# Editing a nanobody against the toxin RelE

The target was the addiction module toxin RelE from Bacteroidota.

Target sequence: MVIITKTTIEKYARRHTVAAEPLNTWYATAKAADWGHFPDVRNTFKSADYVGNNRIVFNIKGNDFRLIALVLFSTRTMFILWFGTHAEYDKINKLVGAKNIEYED

Starting nanobody, numbered sequentially along the chain: EVQLVESGGGLVQPGGSLRLSCAASGRTSSILFIGWFRQAPGQEREFVALILWRSGRTDYSDSAKGRFTISRDNAKNTVYLQMNSLKPEDTGVYFCAALDRSNLNKLYWGQGTQVTVSS

The two are predicted to dock like this:
């Protein structure tokens, strides 16, 4: 998959140092993957959750962190929208909804 | 809607260089990125390079790293792909594509420009 961008993943790893190795492992696995549809994502990451509007939620470091991505399967492209702790995810999901998260540059 | 027009393709010998252009027009104020993809006959379209519109950050495929450079001219809404050390494997139709904030569910594609690397 094309991942936009690795620099965003590096920023999240610096903000949450305990997630750095799990984030880098997730990135390497996702970059090497060739997902044509959501079941392929579930074959790679069993806990991945499709939340609507092309958004997929990944667990990072077990249940400690969440990553939200926009995935365009037709072009094998994914866009990193949000990363945070499970508690931060529950707050933003309740206030905004994971399917409604927008990219910020 | 965003409209994209590619140019600069052609026939070049192995080891040669080309510069592709992608001119963006229409509603360009909400572009998130512009990227280059390529397609050889009978092959799937593959990623080559992208540039984020606001930050100017770039990313490349493994096959493009060290040989290709993506850049932009903000004044002209134009993105360039400088391709150096071209190989026969680089032959294909090169498309530019845009992701626009108004519709995150699709890419906007140009018509493509042919690149042929052959002796």
């Amino acid at each position: 998959m094309v991942i936009i961008t690795k620099t965003t993943i590096e920023k999240y790893a610096r903000r949450h140092t305990v997630a750095a190795e799990p984030l880098n492992t997730w990135y390497a696995t996702a970059k090497a993957a060739d997902w044509g549809h959501f079941p392929d994502v579930r074959n790679t990451f069993k806990s991945a959750d499709y939340v609507g509007n092309n958004r997929i939620v990944f667990n990072i470091k077990g249940n400690d962190f969440r990553l939200i991505a926009l995935v365009l399967f037709s072009t094998r492209t994914m866009f990193i929208l949000w990363f945070g702790t499970h508690a931060e995810y529950d707050k933003i999901n309740k206030l905004v909804g994971a399917k409604n998260i927008e990219y910020e540059d | 809607e965003v409209q994209l027009v590619e140019s600069g393709g052609g026939l070049v010998q192995p080891g040669g260089s080309l510069r592709l252009s992608c001119a963006a027009s229409g509603r360009t104020s909400s572009i998130l990125f512009i990227g280059w993809f390529r397609q050889a006959p009978g092959q799937e379209r593959e990623f080559v390079a992208l540039i984020l519109w606001r930050s100017g950050r770039t990313d490349y495929s493994d096959s493009a790293k060290g040989r290709f450079t993506i850049s932009r001219d903000n004044a002209k809404n134009t993105v360039y792909l400088q391709m150096n050390s071209l190989k026969p494997e680089d032959t294909g139709v090169y498309f530019c594509a845009a992701l626009d904030r108004s519709n995150l569910n699709k890419l906007y594609w140009g018509q493509g420009t042919q690149v042929t690397v052959s002796s």

All structures and changes in binding described here were predicted by computer, not measured in the laboratory.

## Round 1: R to Y at position 57, L to V at position 99

The binder's R57 in CDR2 became Y, and L99 in CDR3 became V. Neither old residue had assignable contacts, because the starting design could not be placed reliably on the target. The pair was expected to help binding and became the baseline. Y57 lay against target I4 and T5, and V99 against target L72. These largely nonpolar contacts may have anchored the binder, though neither edit could be credited alone.

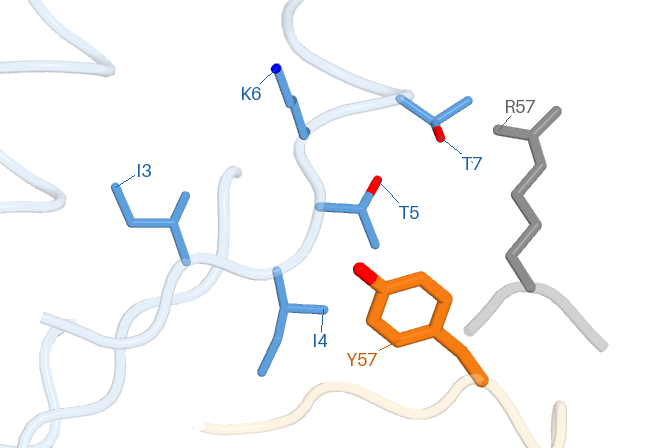
R to Y at position 57 near target I4 and T5, with the old side chain gray, the new one orange and target residues blue. These views use one predicted model apiece and draw its polar contacts as dashes; the description keeps to bonds found in a majority of the models.

## Round 2: L to D at position 50, Y to Q at position 57, L to F at position 104

In CDR2, L50 had touched target I4, and Y57 target I4 and T5; in CDR3, L104 had touched target L70. Changing them to D, Q and F was expected to hurt greatly, and the baseline stood. The variant had no dependable placement. Two polar side chains near the hydrophobic I4 were a plausible cause, leaving the effect of F104 unknown.

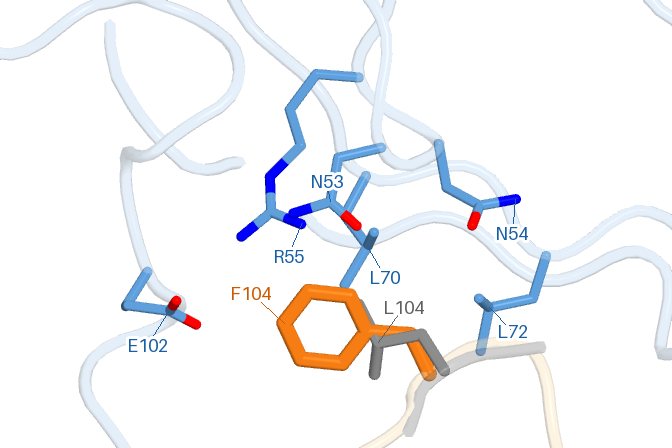
L to F at position 104, overlaid on the earlier pose near target L70, L72 and E102.

## Round 3: L to Y at position 104

The binder's L104, still resting on target L70, became Y. This was expected to help greatly and was carried forward. Y104 covered target L70 and L72 and hydrogen-bonded to target E102, suggesting that a ring with a polar tip suited this hydrophobic patch and its acidic edge. Binder L52, R54 and S55 also gained contacts with target D105, the latter two through backbone hydrogen bonds.

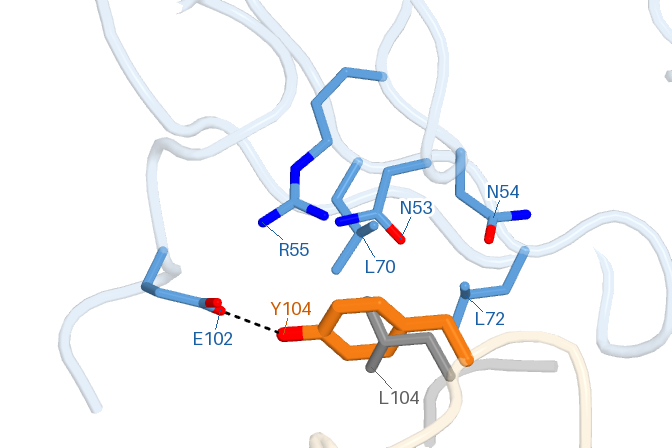
L to Y at position 104 beside target L70, L72 and E102.

## Round 4: W to E at position 53, V to M at position 99, N to D at position 105

Binder W53 in CDR2 had grazed target D105, V99 had touched target L72, and N105 in CDR3 had hydrogen-bonded to target N54. Their replacement by E, M and D was expected to hurt substantially and was dropped. E53 made no lasting contact, M99 reached target L70, L72 and F79, and the new aspartate kept the bond to N54. The binder shifted, losing contacts with target T75, F79 and D105. Added negative charge near an acidic target tail, or crowding by methionine, could have been responsible.

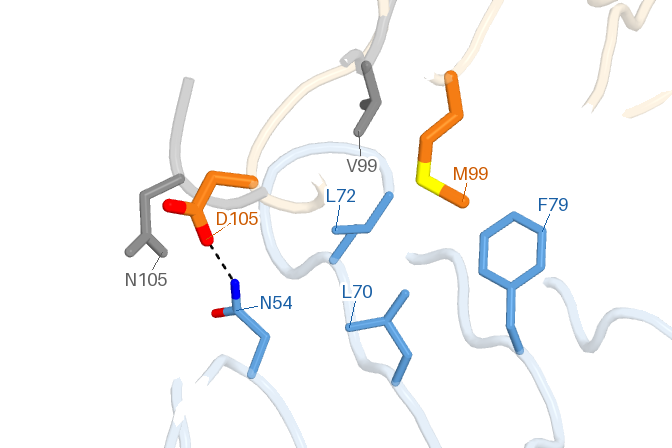
V to M at position 99 and N to D at position 105, with target N54, L70, L72 and F79.

## Round 5: D to G at position 59

The binder's D59 in CDR2, which brushed target V2 and I3, became G. The edit was expected to hurt, so D59 stayed. Glycine had no persistent target contact, and its flexibility may also have loosened this part of the binder.

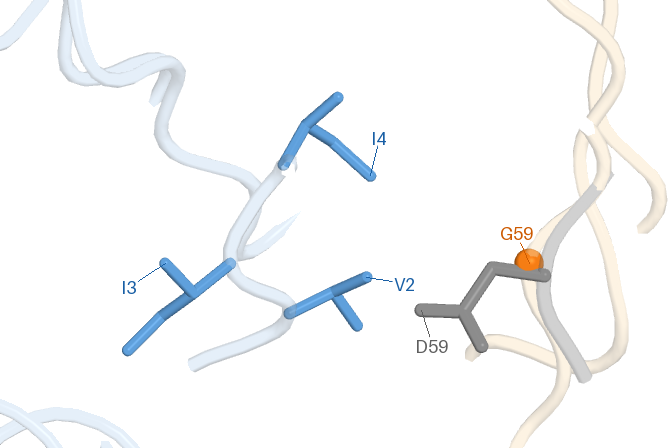
D to G at position 59 near target V2, I3 and I4.

## Round 6: R to H at position 54

Binder R54 in CDR2 had lain against target D105 and formed a backbone hydrogen bond with it. With H in its place, binding was expected to stay about the same, and the baseline was retained. H54 only skimmed D105, so arginine's closer contact appeared dispensable.

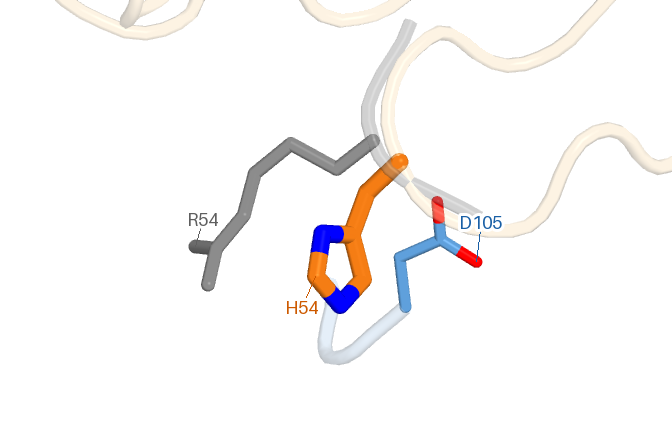
R to H at position 54 beside target D105.

## Round 7: R to P at position 54

The same R54, with its contact and backbone bond to target D105, became P. Proline was expected to hurt severely and was not kept. Like histidine, it met D105 only lightly, but binder L52 also lost its contact with D105 and binder R101 its salt bridge to it. Binder L32 gained target Y103. Proline's rigid backbone may have distorted the loop, disturbing its neighbors.

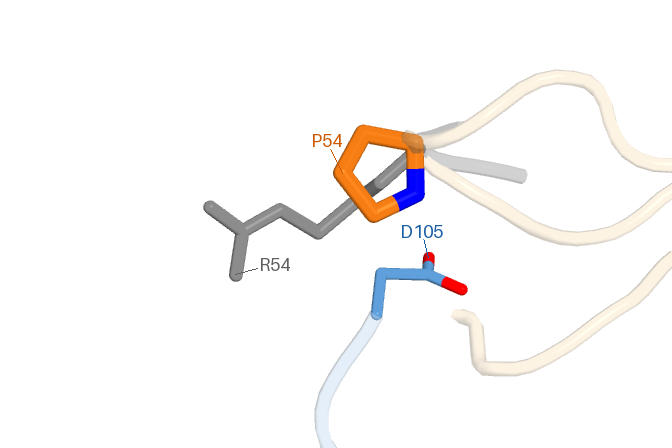
R to P at position 54 beside target D105.

## Round 8: L to F at position 32

In CDR1, the binder's L32 had touched target F79. Changing it to F was expected to help, giving a new baseline. F32 spanned target L70, F79 and Y103, probably filling this hydrophobic and aromatic site more fully. Binder D59 gained contact with target I4, while binder R101 lost a hydrogen bond to the backbone of target Y103.

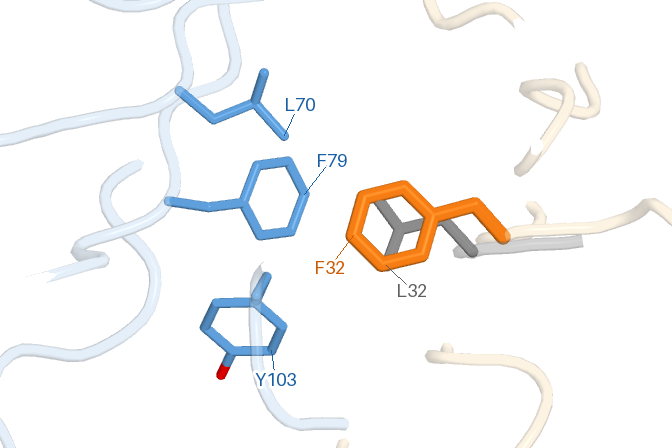
L to F at position 32 among target L70, F79 and Y103.

## Round 9: L to I at position 50, L to D at position 52

Binder L50 had rested on target I4, and L52 on target F79, Y103 and D105. The change to I and D in CDR2 was expected to hurt greatly and was set aside. I50 touched I4 and F79, but D52 kept only a faint contact with Y103. The binder moved, and despite some new contacts, its F32 left target F79 and its F33 left target T75. A carboxylate between aromatic rings and another aspartate seemed the likelier problem, although the edits were not separated.

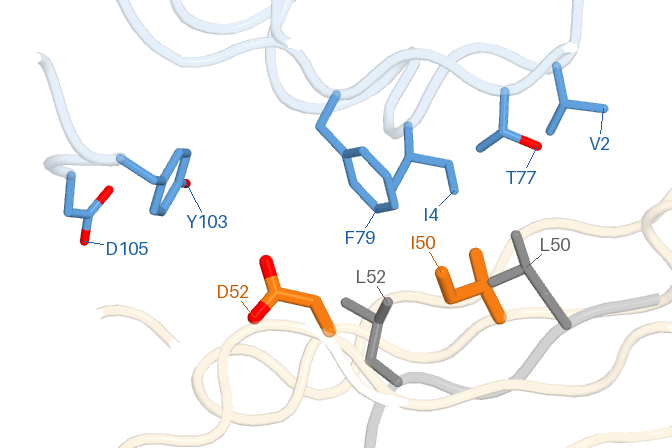
L to I at position 50 and L to D at position 52, with target I4, F79, Y103 and D105.

## Round 10: L to H at position 50

Binder L50, the neighbor of target I4, became H. This single edit was expected to hurt badly, and leucine remained. The binder could no longer be positioned with confidence, suggesting that a polar ring fitted poorly against the aliphatic I4.

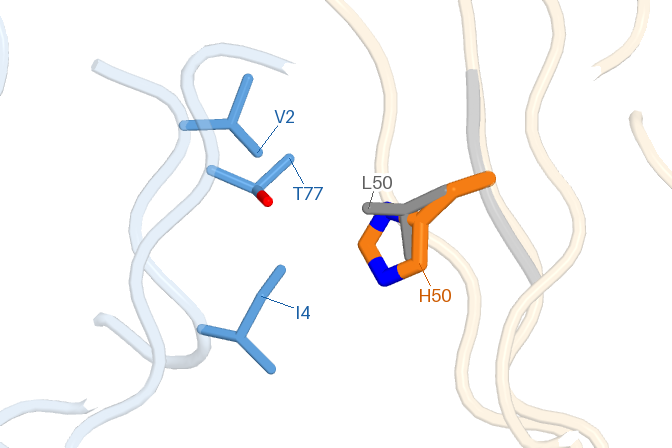
L to H at position 50, overlaid on the earlier pose near target V2, I4 and T77.

## Round 11: L to A at position 107

The binder's L107 in CDR3 had pressed against target S74 and T75. Shortening it to A was expected to help and was adopted. A107 only grazed those residues, while binder F33 gained target T77 and binder Y104 gained target N54. Removing bulk beside this polar loop may have let the rest of the interface settle.

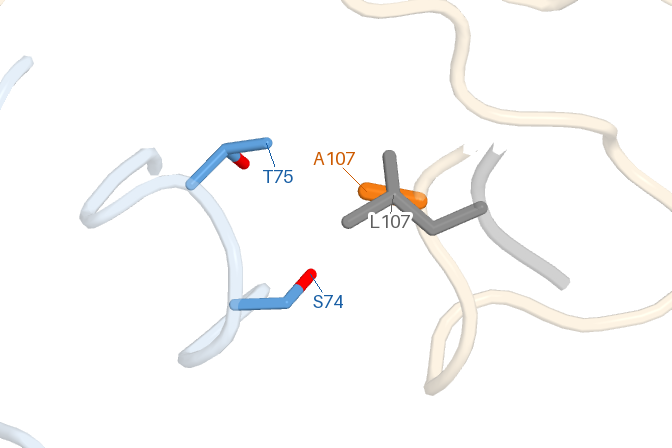
L to A at position 107 beside target S74 and T75.

## Round 12: W to K at position 53, R to K at position 101, N to S at position 105

Binder W53 had brushed target D105, R101 in CDR3 had formed a salt bridge with it, and N105 had hydrogen-bonded to target N54. Together, the changes to K, K and S were expected to help, and all entered the baseline. K53 still brushed D105, K101 had no stable contact, and S105 lightly met target N54 and S74. With two polar interactions gone, the contacts did not explain the gain.

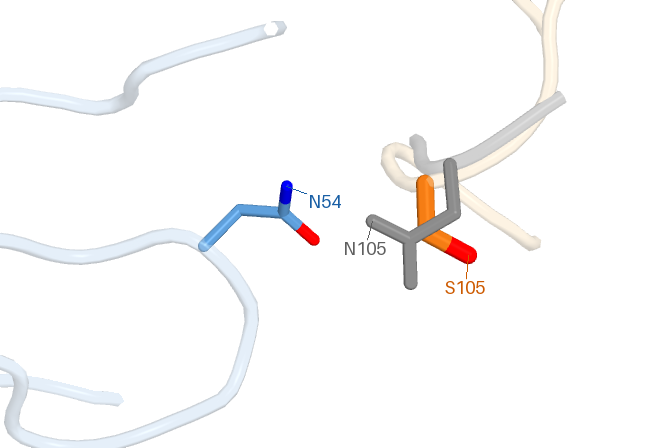
N to S at position 105 near target N54.

## Round 13: Y to S at position 104

Binder Y104 had touched target N54, L70 and L72 and hydrogen-bonded to target E102. Serine there was expected to hurt greatly, so the baseline held. S104 reached only L70. Binder F33, L52 and D59 each lost a contact, although binder W109 gained target T75. Serine was presumably too short to cover the leucines or bring its hydroxyl to E102.

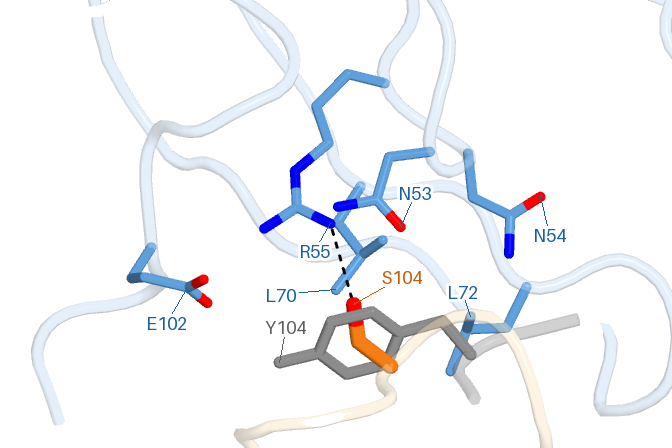
Y to S at position 104 beside target N54, L70, L72 and E102.

## Round 14: R to L at position 54, S to V at position 105

Binder R54 had contacted target D105, including through a backbone hydrogen bond, and binder S105 had skimmed target N54 and S74. Replacing them with L and V was expected to hurt substantially, and neither edit was kept. Both new residues preserved the old contacts, which therefore offered no explanation. Nonpolar side chains may have been poorly suited to these polar surroundings.

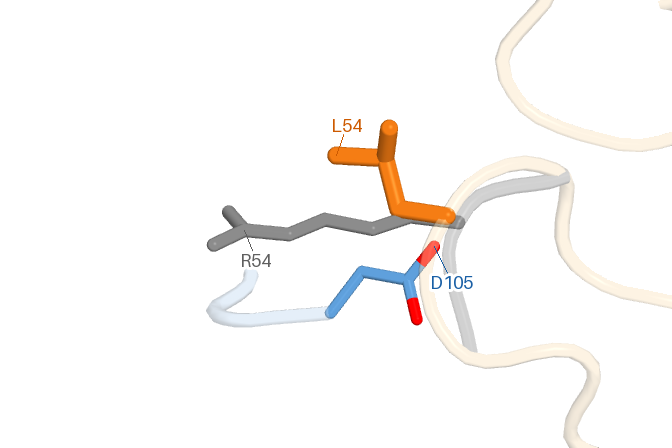
R to L at position 54 beside target D105.

## Round 15: F to N at position 32, L to T at position 52, D to R at position 59

Binder F32 had touched target L70, F79 and Y103; L52, target F79, Y103 and D105; and D59, target I4. The switch to N, T and R was expected to hurt severely and was discarded. No reliable binding arrangement emerged. Losing both hydrophobic partners of F79 and Y103 was a likely cause, though R59 may have contributed.

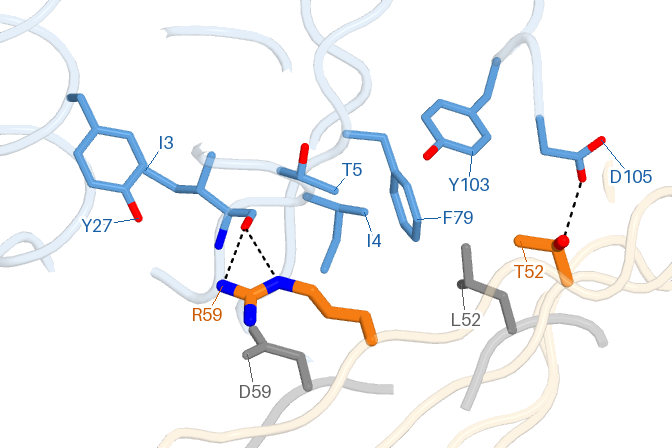
D to R at position 59 and L to T at position 52, with target I4, F79, Y103 and D105.

## Round 16: F to W at position 32

The binder's F32, set among target L70, F79 and Y103, became W. Tryptophan was expected to hurt greatly, and F32 stayed. W32 touched the same three residues, but binder L52, R54 and S55 lost contacts with target D105. The larger ring may have pushed the target's tail away from CDR2.

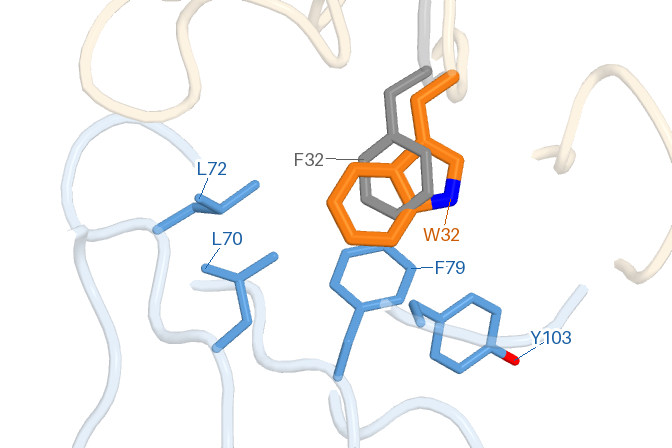
F to W at position 32 among target L70, F79 and Y103.

## Round 17: V to L at position 99, Y to L at position 104

Binder V99 had touched target L72, while Y104 had touched target N54, L70 and L72 and bonded to E102. Restoring L at both positions was expected to hurt greatly, leaving the baseline unchanged. L99 reached L72 and F79, and L104 kept L70 and L72 but lost N54 and E102. Binder W109 gained target T75, but binder F32 lost L70 and binder F33 lost L72 and T75. Crowding at position 99 may have compounded the missing hydrogen bond.

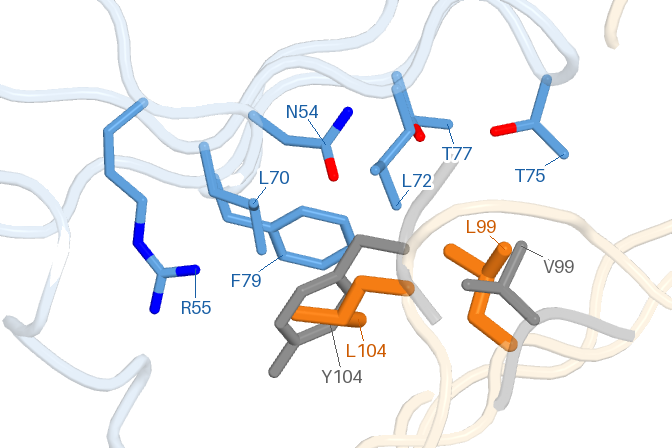
V to L at position 99 and Y to L at position 104, with target N54, L70, L72 and F79.

## Round 18: Y to R at position 57, Y to L at position 104, S to N at position 105

Binder Y57 had lain against target I4 and T5, Y104 had engaged target N54, L70, L72 and E102, and S105 had grazed target N54 and S74. Returning to the original R, L and N was expected to hurt and was not adopted. R57 only brushed target Y103 and E104, L104 touched N54 and L72, and binder F33 lost target T77. N105 regained its hydrogen bond to N54, apparently too little to offset the two tyrosines.

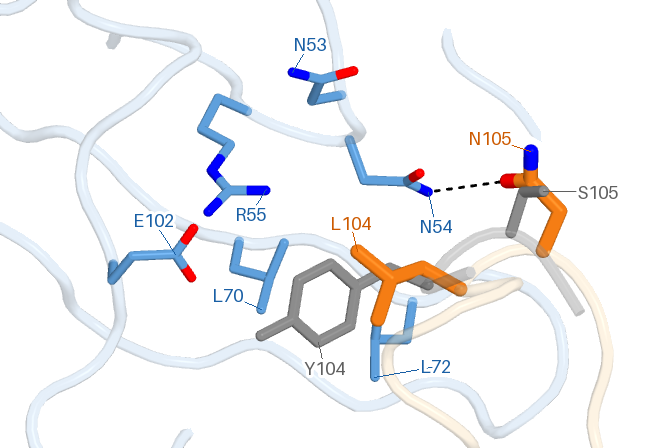
Y to L at position 104 and S to N at position 105, with target N54, L70, L72 and E102.

## The final design

The best design came from round 12. It carried F32, K53, Y57, V99, K101, Y104, S105 and A107, had a confidently modelled interface, and was predicted to bind far better than the start.

Final sequence: EVQLVESGGGLVQPGGSLRLSCAASGRTSSIFFIGWFRQAPGQEREFVALILKRSGYTDYSDSAKGRFTISRDNAKNTVYLQMNSLKPEDTGVYFCAAVDKSNYSKAYWGQGTQVTVSS

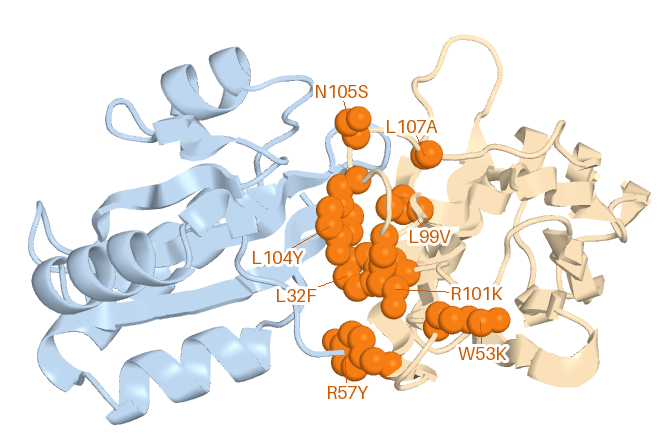
The final complex, with the target pale blue, the binder pale orange and side chains that differ from the start as orange spheres.

## What the predictions favored against RelE

The predictions favored close hydrophobic coverage of target L70, L72 and F79 by binder F32, F33, L52, V99 and Y104. Position 104 did best with tyrosine, which also reached target E102. At position 32, phenylalanine was preferred to both the smaller leucine and the larger tryptophan. Valine at position 99 was supported only by combined edits.

Target I4 formed a second anchor, favoring binder L50 and Y57, with D59 preferred to glycine. Target D105 was held by binder L52, R54 and S55, and position 54 tolerated histidine but not proline. Beside target S74 and T75, a small residue was favored at position 107.

The predictions argued against polar replacements at position 50 and excess bulk at position 32. Less certainly, because other edits accompanied them, they also disfavored polar residues at position 52, added acidic residues near the target's tail, and nonpolar residues at positions 54 and 105.